Side-chain changes in a nanobody modelled against a peptidase M17 N-terminal domain-containing protein

The starting design was a 118-residue nanobody (VHH) that sat with its CDR2, CDR3 and part of its framework against a peptidase M17 leucyl aminopeptidase N-terminal domain-containing protein from Sphingomonadaceae. All structures and outcomes were computed, and no affinity measurements support them.

Target sequence: MLMNEVGSAFGVSVDVAAWDAAGAEVELSCAGVFSREAGSAPLAGGLAHLDAVLSGRLTELRRDGVFTGRTGECLLVPTPPGGVHADALLLVGLGDPDGWSTERLRRAMRAATEIALATGAKSAAFAPGMLDSGITPEGTTGAPASLVAGLTDALRARSRLIDLGLAEPAMLQRWVFDVGAARLSAATQQFGDQLIRQAD

Starting nanobody sequence: QVQLQESGGGLVQPGGSLRLSCIASGRTSGLGFMGWFRQVPGKERTFVSGIDLKTDFPYYVNSVKGRFTISRDRAKNTVYLQMNSLKPEDTAVYYCAALDPKSRKDYWGQGTQVTVSS

Modelled complex:
Amino acid sequence: MLMNEVGSAFGVSVDVAAWDAAGAEVELSCAGVFSREAGSAPLAGGLAHLDAVLSGRLTELRRDGVFTGRTGECLLVPTPPGGVHADALLLVGLGDPDGWSTERLRRAMRAATEIALATGAKSAAFAPGMLDSGITPEGTTGAPASLVAGLTDALRARSRLIDLGLAEPAMLQRWVFDVGAARLSAATQQFGDQLIRQAD
Amino acid sequence: QVQLQESGGGLVQPGGSLRLSCIASGRTSGLGFMGWFRQVPGKERTFVSGIDLKTDFPYYVNSVKGRFTISRDRAKNTVYLQMNSLKPEDTAVYYCAALDPKSRKDYWGQGTQVTVSS
């Protein structure tokens, strides 16, 4: 399976998919981007694809300081080129790769989800970007837990605001975690398990 | 709605080459991704290589980088996997797969056997 439904949270269906930030067929595609690549590694995989579609502009935006990649920094790209399948792209900062821990994904994911909610997106996706930026496979441990936690943090907060009359009902219906095709089977299990554990 | 047909499998010696083909037919205009998975008996299917159908960007699992090349012929709705420097561990049934991301449907071929033995 190239796309698997793994559960739901607060009325939002959750999938994992064998695609990347450029290839995600959603209204808002979110990409996790470090302030720099780990070590001397070049961008790889899905982030390399994204930067190629952007004609090097991801790298340029960091060089120019328009998007620094600081933890939780967001830059909305409302009119991405046609090689981005989504209607809009969100760059989400993961910080400096030195001392990296997947706990940082929780804040990044919450920020991305809050923007998807605020912009009225009906569907969104998040590509964590860790391996694409030179993080080792060991450095990805715990990512599904942190990503689900960040998603549910934002959805829980929005649900409470709606109950209090401080927000309109959310338009968001579907969230997709962009995973590599090689890890799709494991990710299906891991995200599904985390959705069950964190269902409150 | 979409049918996938693989061809090009067979028996080769280590170091040999094969070229797999996958022809897509039916309602193919909505496909966003095509690629190859492989399966050894008793194990799950694992990803080998794929291509984004909008941008032609190729993907490879690390174990095949430099040995396998994915490409496509847009006019024929065909994706090719050129497999060079084949090793016994490449022995598997190879499946073509395609994703229609808007409908959330994926399609699979029947598989083609690749056997690498001395």

Numbering is sequential along each chain and follows no antibody scheme. The binder's Phe33, Phe37, Leu99, Asp106 and Trp108 gathered around the target's N-terminal Met1 to Met3. CDR2 met target Asp20, His49 and His85, while CDR3 reached target Trp19 and Glu25 and, through Arg104, Glu5 and Asp15. Framework Glu44 and Phe47 lay against the target helix bearing Ala181, Ala182 and Ser185. Each candidate was made from, and compared with, the best design so far, called the template. All changes were in the binder.

With p.Tyr59Lys in CDR2, the modelled interface improved. Tyrosine had hydrogen-bonded to target Asp20 and His49. Lysine gave up those bonds but still lay against Asp20 and formed a salt bridge with it, suggesting that this acidic loop residue was better served by a positive partner. The candidate became the template.

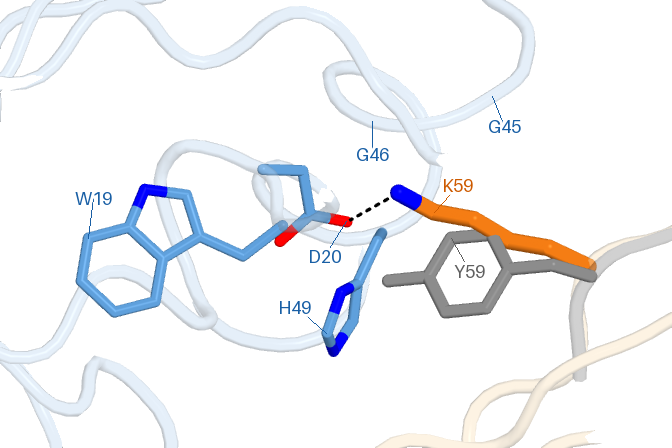
The p.Tyr59Lys change, with the old side chain in gray, the new one in orange and target residues, including Asp20 and His49, in blue. Here and below, any dashes link polar atoms that lie close in one sampled model; some don't hold up in repeat predictions, and the text doesn't count them.

The CDR3 change p.Lys102Trp was predicted to diminish binding. Lysine had only grazed target Glu25, and tryptophan found no consistent partner, although binder Leu99 gained contact with target Trp19. The large ring apparently had nothing to rest on in this loop conformation, and the change was not kept.

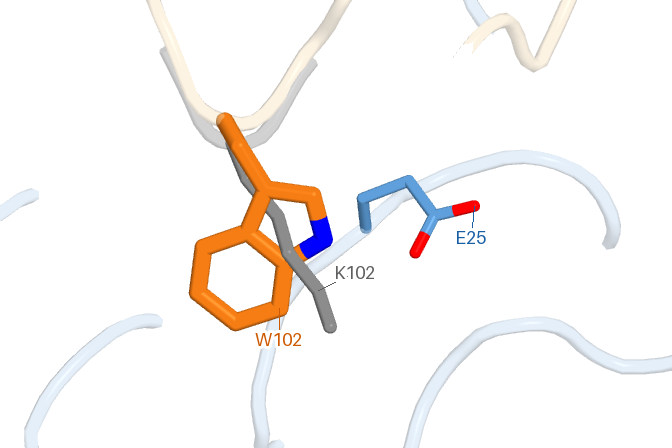
The p.Lys102Trp change beside target Glu25.

Together, p.Phe57Tyr in CDR2 and p.Pro101Gly in CDR3 were predicted to strengthen binding. Tyr57 retained phenylalanine's packing against target His49 and Ala52 but lost Ala48. Pro101 had rested on target Trp19 and Glu25, whereas Gly101 hydrogen-bonded to Glu25 through its backbone, as Lys102 now did too. Glycine has the backbone NH that proline lacks, and its flexibility may have let the loop settle, even though binder Asp100 came near the like-charged Glu25. Neither change was tested alone, and both passed into the template.

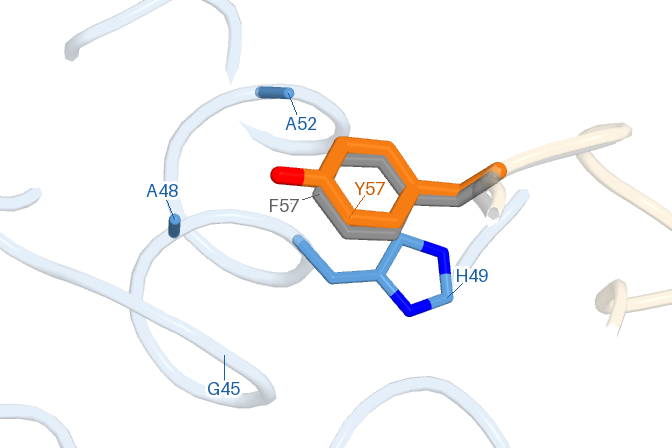
The p.Phe57Tyr change with target Ala48, His49 and Ala52.

Introducing p.Gly30Asp into CDR1 left predicted binding about the same. Both residues merely brushed target Glu25, so the position was probably too peripheral for the added charge to matter. Binder Gly32 gained a backbone hydrogen bond to Glu25, while Tyr57 lost contact with target Ala52. The template kept glycine.

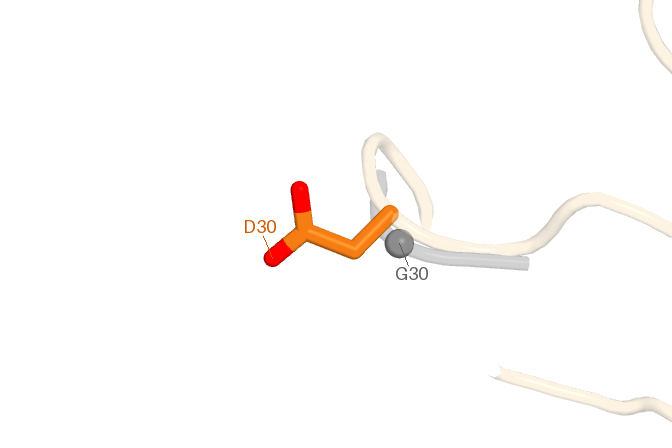
The p.Gly30Asp change, with no target residue near enough to be drawn.

With p.Gly32Asp, also in CDR1, the modelled interface deteriorated sharply. Glycine had been in marginal contact with target Glu25 and His85, and the variant could not be placed reliably on the target. Crowding or repulsion from Glu25 could have been responsible, but there were no new contacts to inspect. The candidate was dropped.

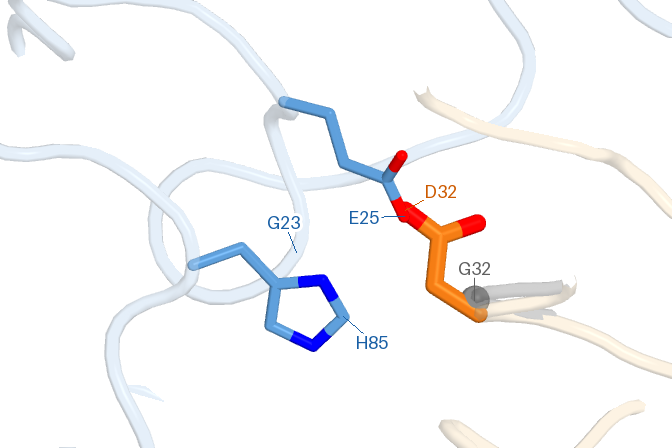
The p.Gly32Asp variant laid onto the template's pose, near target Gly23, Glu25 and His85.

The change p.Ala98Met, at the base of CDR3, was predicted to weaken binding and was not retained. Methionine made no more use of target Leu2 than alanine had, both scarcely reaching it. Elsewhere, binder Leu99 gained contact with target Trp19 and Arg104 bonded to the Glu25 backbone, but Gly101 lost its hydrogen bond to Glu25 and Asp52 its packing on target His85. The extra bulk may have shifted the loop.

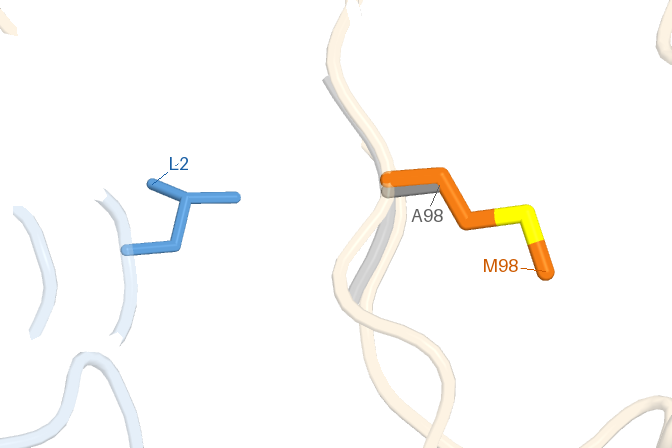
The p.Ala98Met change beside target Leu2.

Combining p.Gly101Tyr and p.Arg104Thr in CDR3 was predicted to diminish binding greatly. Tyr101 packed against target Trp19, Gly23, Glu25 and His85, but the backbone hydrogen bond was gone. Thr104 kept contact with target Met3 and lost arginine's salt bridges to Glu5 and Asp15, along with its contact with the like-charged Arg174. Added packing seemingly could not repay the lost polar interactions, although the two effects were not separated. Neither change was kept.

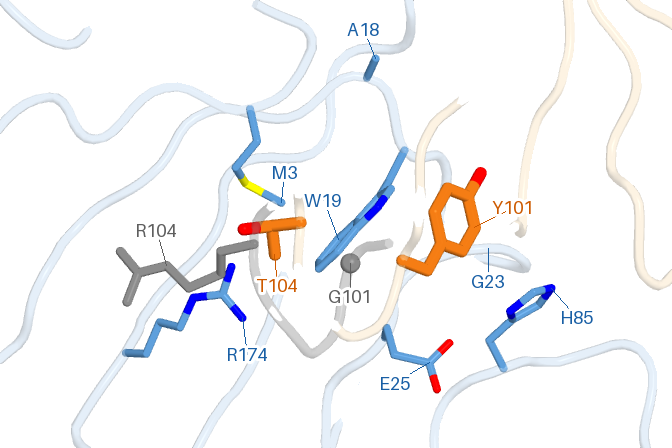
The p.Gly101Tyr and p.Arg104Thr changes with target Met3, Trp19, Glu25, His85 and Arg174.

The modelled interface deteriorated severely with p.Asp52Val in CDR2. Aspartate had packed against target His49 and His85 and hydrogen-bonded to His85, despite the nearby negative charge of target Asp20. The valine variant had no dependable pose and was discarded. Valine's side chain cannot hydrogen-bond, so the polar link to histidine probably mattered more than relief from repulsion.

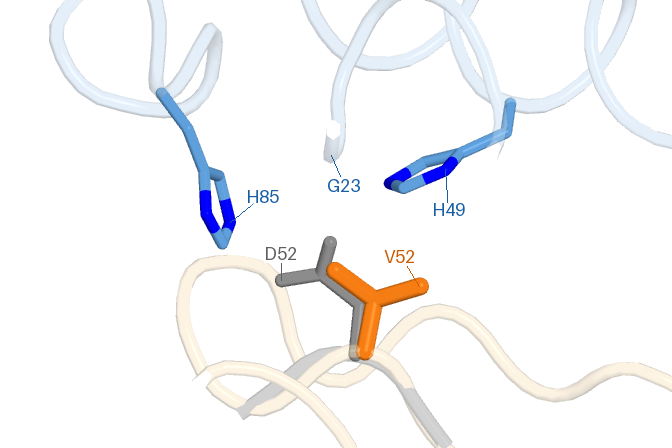
The p.Asp52Val variant laid onto the template's pose, near target His49 and His85.

The pair p.Asp52Phe and p.Ala98Leu was predicted to weaken binding markedly and was set aside. No reliable placement emerged. Phenylalanine removed the carboxylate that had bonded to target His85, and leucine added bulk where alanine had grazed target Leu2. Each position had already responded poorly to a hydrophobic replacement, so either could have contributed.

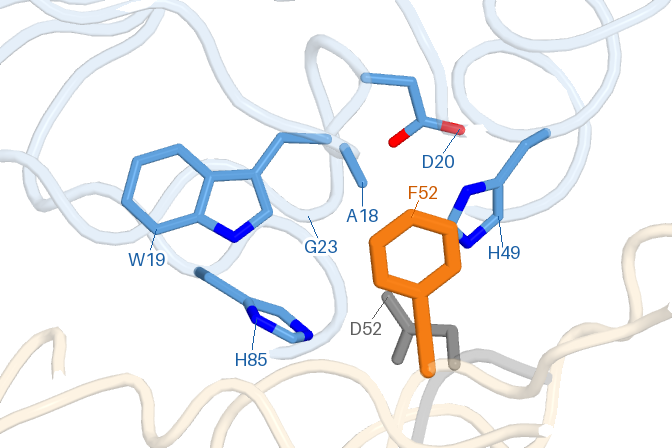
The p.Asp52Phe change with target Trp19, Asp20, His49 and His85.

In CDR2, p.Lys54Ile made little difference to predicted binding. Isoleucine lay against target His85 as lysine had, suggesting that this contact needed only a hydrocarbon surface. Binder Asp52 lost its packing on His85 and Tyr57 its contact with target Ala52, without evident cost. Lysine stayed in the template.

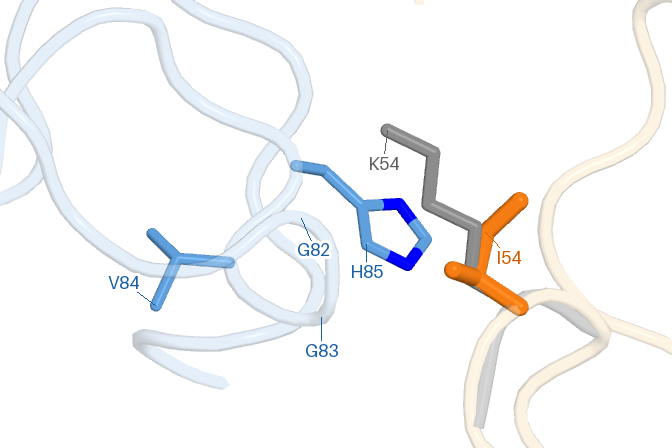
The p.Lys54Ile change with target Gly82, Gly83 and His85.

When p.Gly32Ser was paired with p.Asp52Ile, the modelled interface deteriorated badly. The binding position became uncertain, and the candidate was dropped. Serine added a side chain near target Glu25 and His85, while isoleucine, like valine and phenylalanine, could not supply aspartate's hydrogen bond. The loss of Asp52 might have sufficed, so tolerance for serine remained unknown.

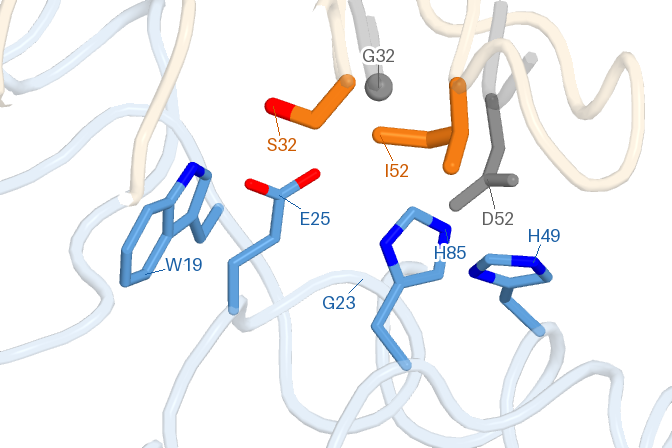
The p.Gly32Ser and p.Asp52Ile changes with target Glu25, His49 and His85.

A candidate carrying p.Tyr57Pro and p.Asp106Ser was predicted to weaken binding greatly and was not pursued. Tyr57 had covered target His49 and Ala52, while Asp106 in CDR3 had packed against target Met1 and Leu2 and bonded to the Leu2 backbone. The variant gave no trustworthy pose. Proline may have distorted CDR2, and serine may have been too short to hold the target's N-terminus.

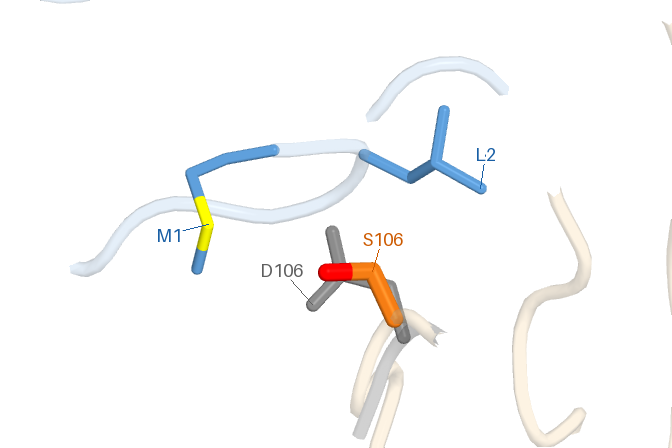
The p.Asp106Ser change laid onto the template's pose, beside target Met1 and Leu2.

The CDR2 changes p.Lys54Pro and p.Tyr57Phe were predicted to diminish binding substantially. Pro54 still met target His85, and Phe57 added Ala48 to its contacts with target His49 and Ala52, although binder Asp52 lost its packing on His85. These modest shifts did not explain so large a decline. Backbone strain from proline was plausible, but it was not isolated from the return to phenylalanine. Neither change was adopted.

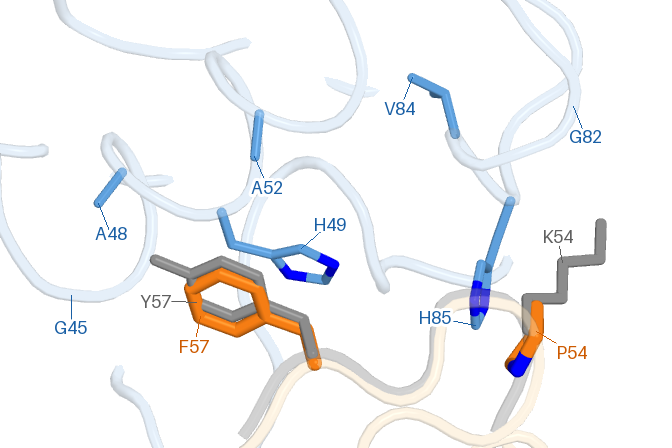
The p.Lys54Pro and p.Tyr57Phe changes with target Ala48, His49, Ala52 and His85.

On the current template, p.Lys102Trp was predicted to boost binding. Tryptophan preserved lysine's backbone hydrogen bond to target Glu25 and added packing along Glu25, Val26 and Glu27. Binder Leu99 gained contact with target Trp19, while Tyr57 lost target Ala52. The same change had been unfavorable before Tyr57 and Gly101 were present, and the neighboring glycine plausibly now allowed the ring to reach the target. This candidate became the template.

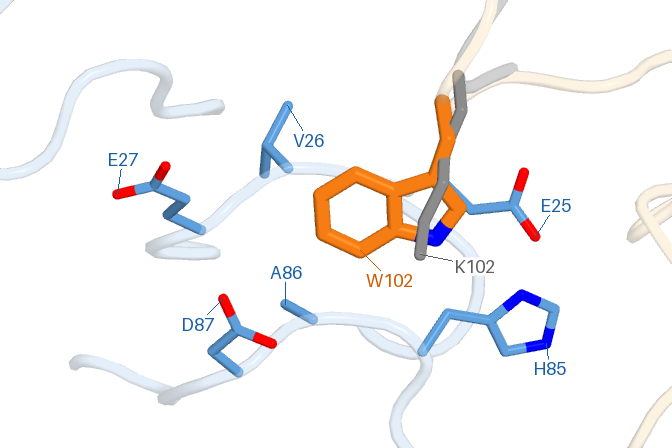
The p.Lys102Trp change with target Glu25, Val26 and Glu27.

With p.Gly30Pro and p.Leu99Glu, the modelled interface deteriorated steeply, and the template was retained. Gly30 had only skimmed target Glu25, but Leu99 had packed against target Leu2 and Trp19. The variant could not be positioned with confidence. A charge in that hydrophobic patch was a likely cause, though proline could also have disturbed CDR1.

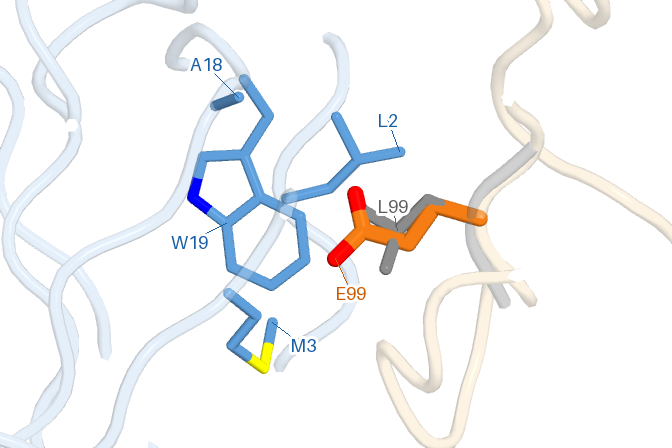
The p.Leu99Glu change laid onto the template's pose, near target Leu2, Met3 and Trp19.

The best design overall carried p.Phe57Tyr, p.Tyr59Lys, p.Pro101Gly and p.Lys102Trp. Its interface was modelled with confidence, and it was predicted to bind far better than the starting design.

Final nanobody sequence: QVQLQESGGGLVQPGGSLRLSCIASGRTSGLGFMGWFRQVPGKERTFVSGIDLKTDYPKYVNSVKGRFTISRDRAKNTVYLQMNSLKPEDTAVYYCAALDGWSRKDYWGQGTQVTVSS

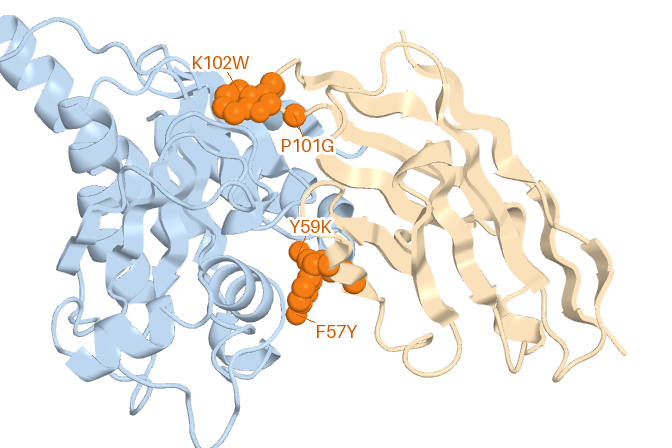
The final complex, with the target in pale blue, the binder in pale orange and side chains that differ from the start as orange spheres.

In CDR2, the predictions favored aspartate at binder position 52 against the target's histidines, lysine at 59 opposite target Asp20, and an aromatic ring at 57 over target His49. In CDR3, they favored Gly101 bonding to target Glu25, with Trp102 lying along Glu25 to Glu27, a benefit seen only once Gly101 and Tyr57 were in place. The best design also kept hydrophobic Phe33, Phe37, Leu99 and Trp108 around target Leu2, Asp106 bonded to its backbone, and Arg104 paired with target Asp15, although none of these was tested alone. Binder position 30 tolerated aspartate and position 54 isoleucine. The predictions argued against hydrophobic residues at 52, aspartate at 32 and added bulk at 98, and, less certainly because the changes came in pairs, against proline in CDR1 or CDR2, a charge at 99 and shorter side chains at 104 or 106.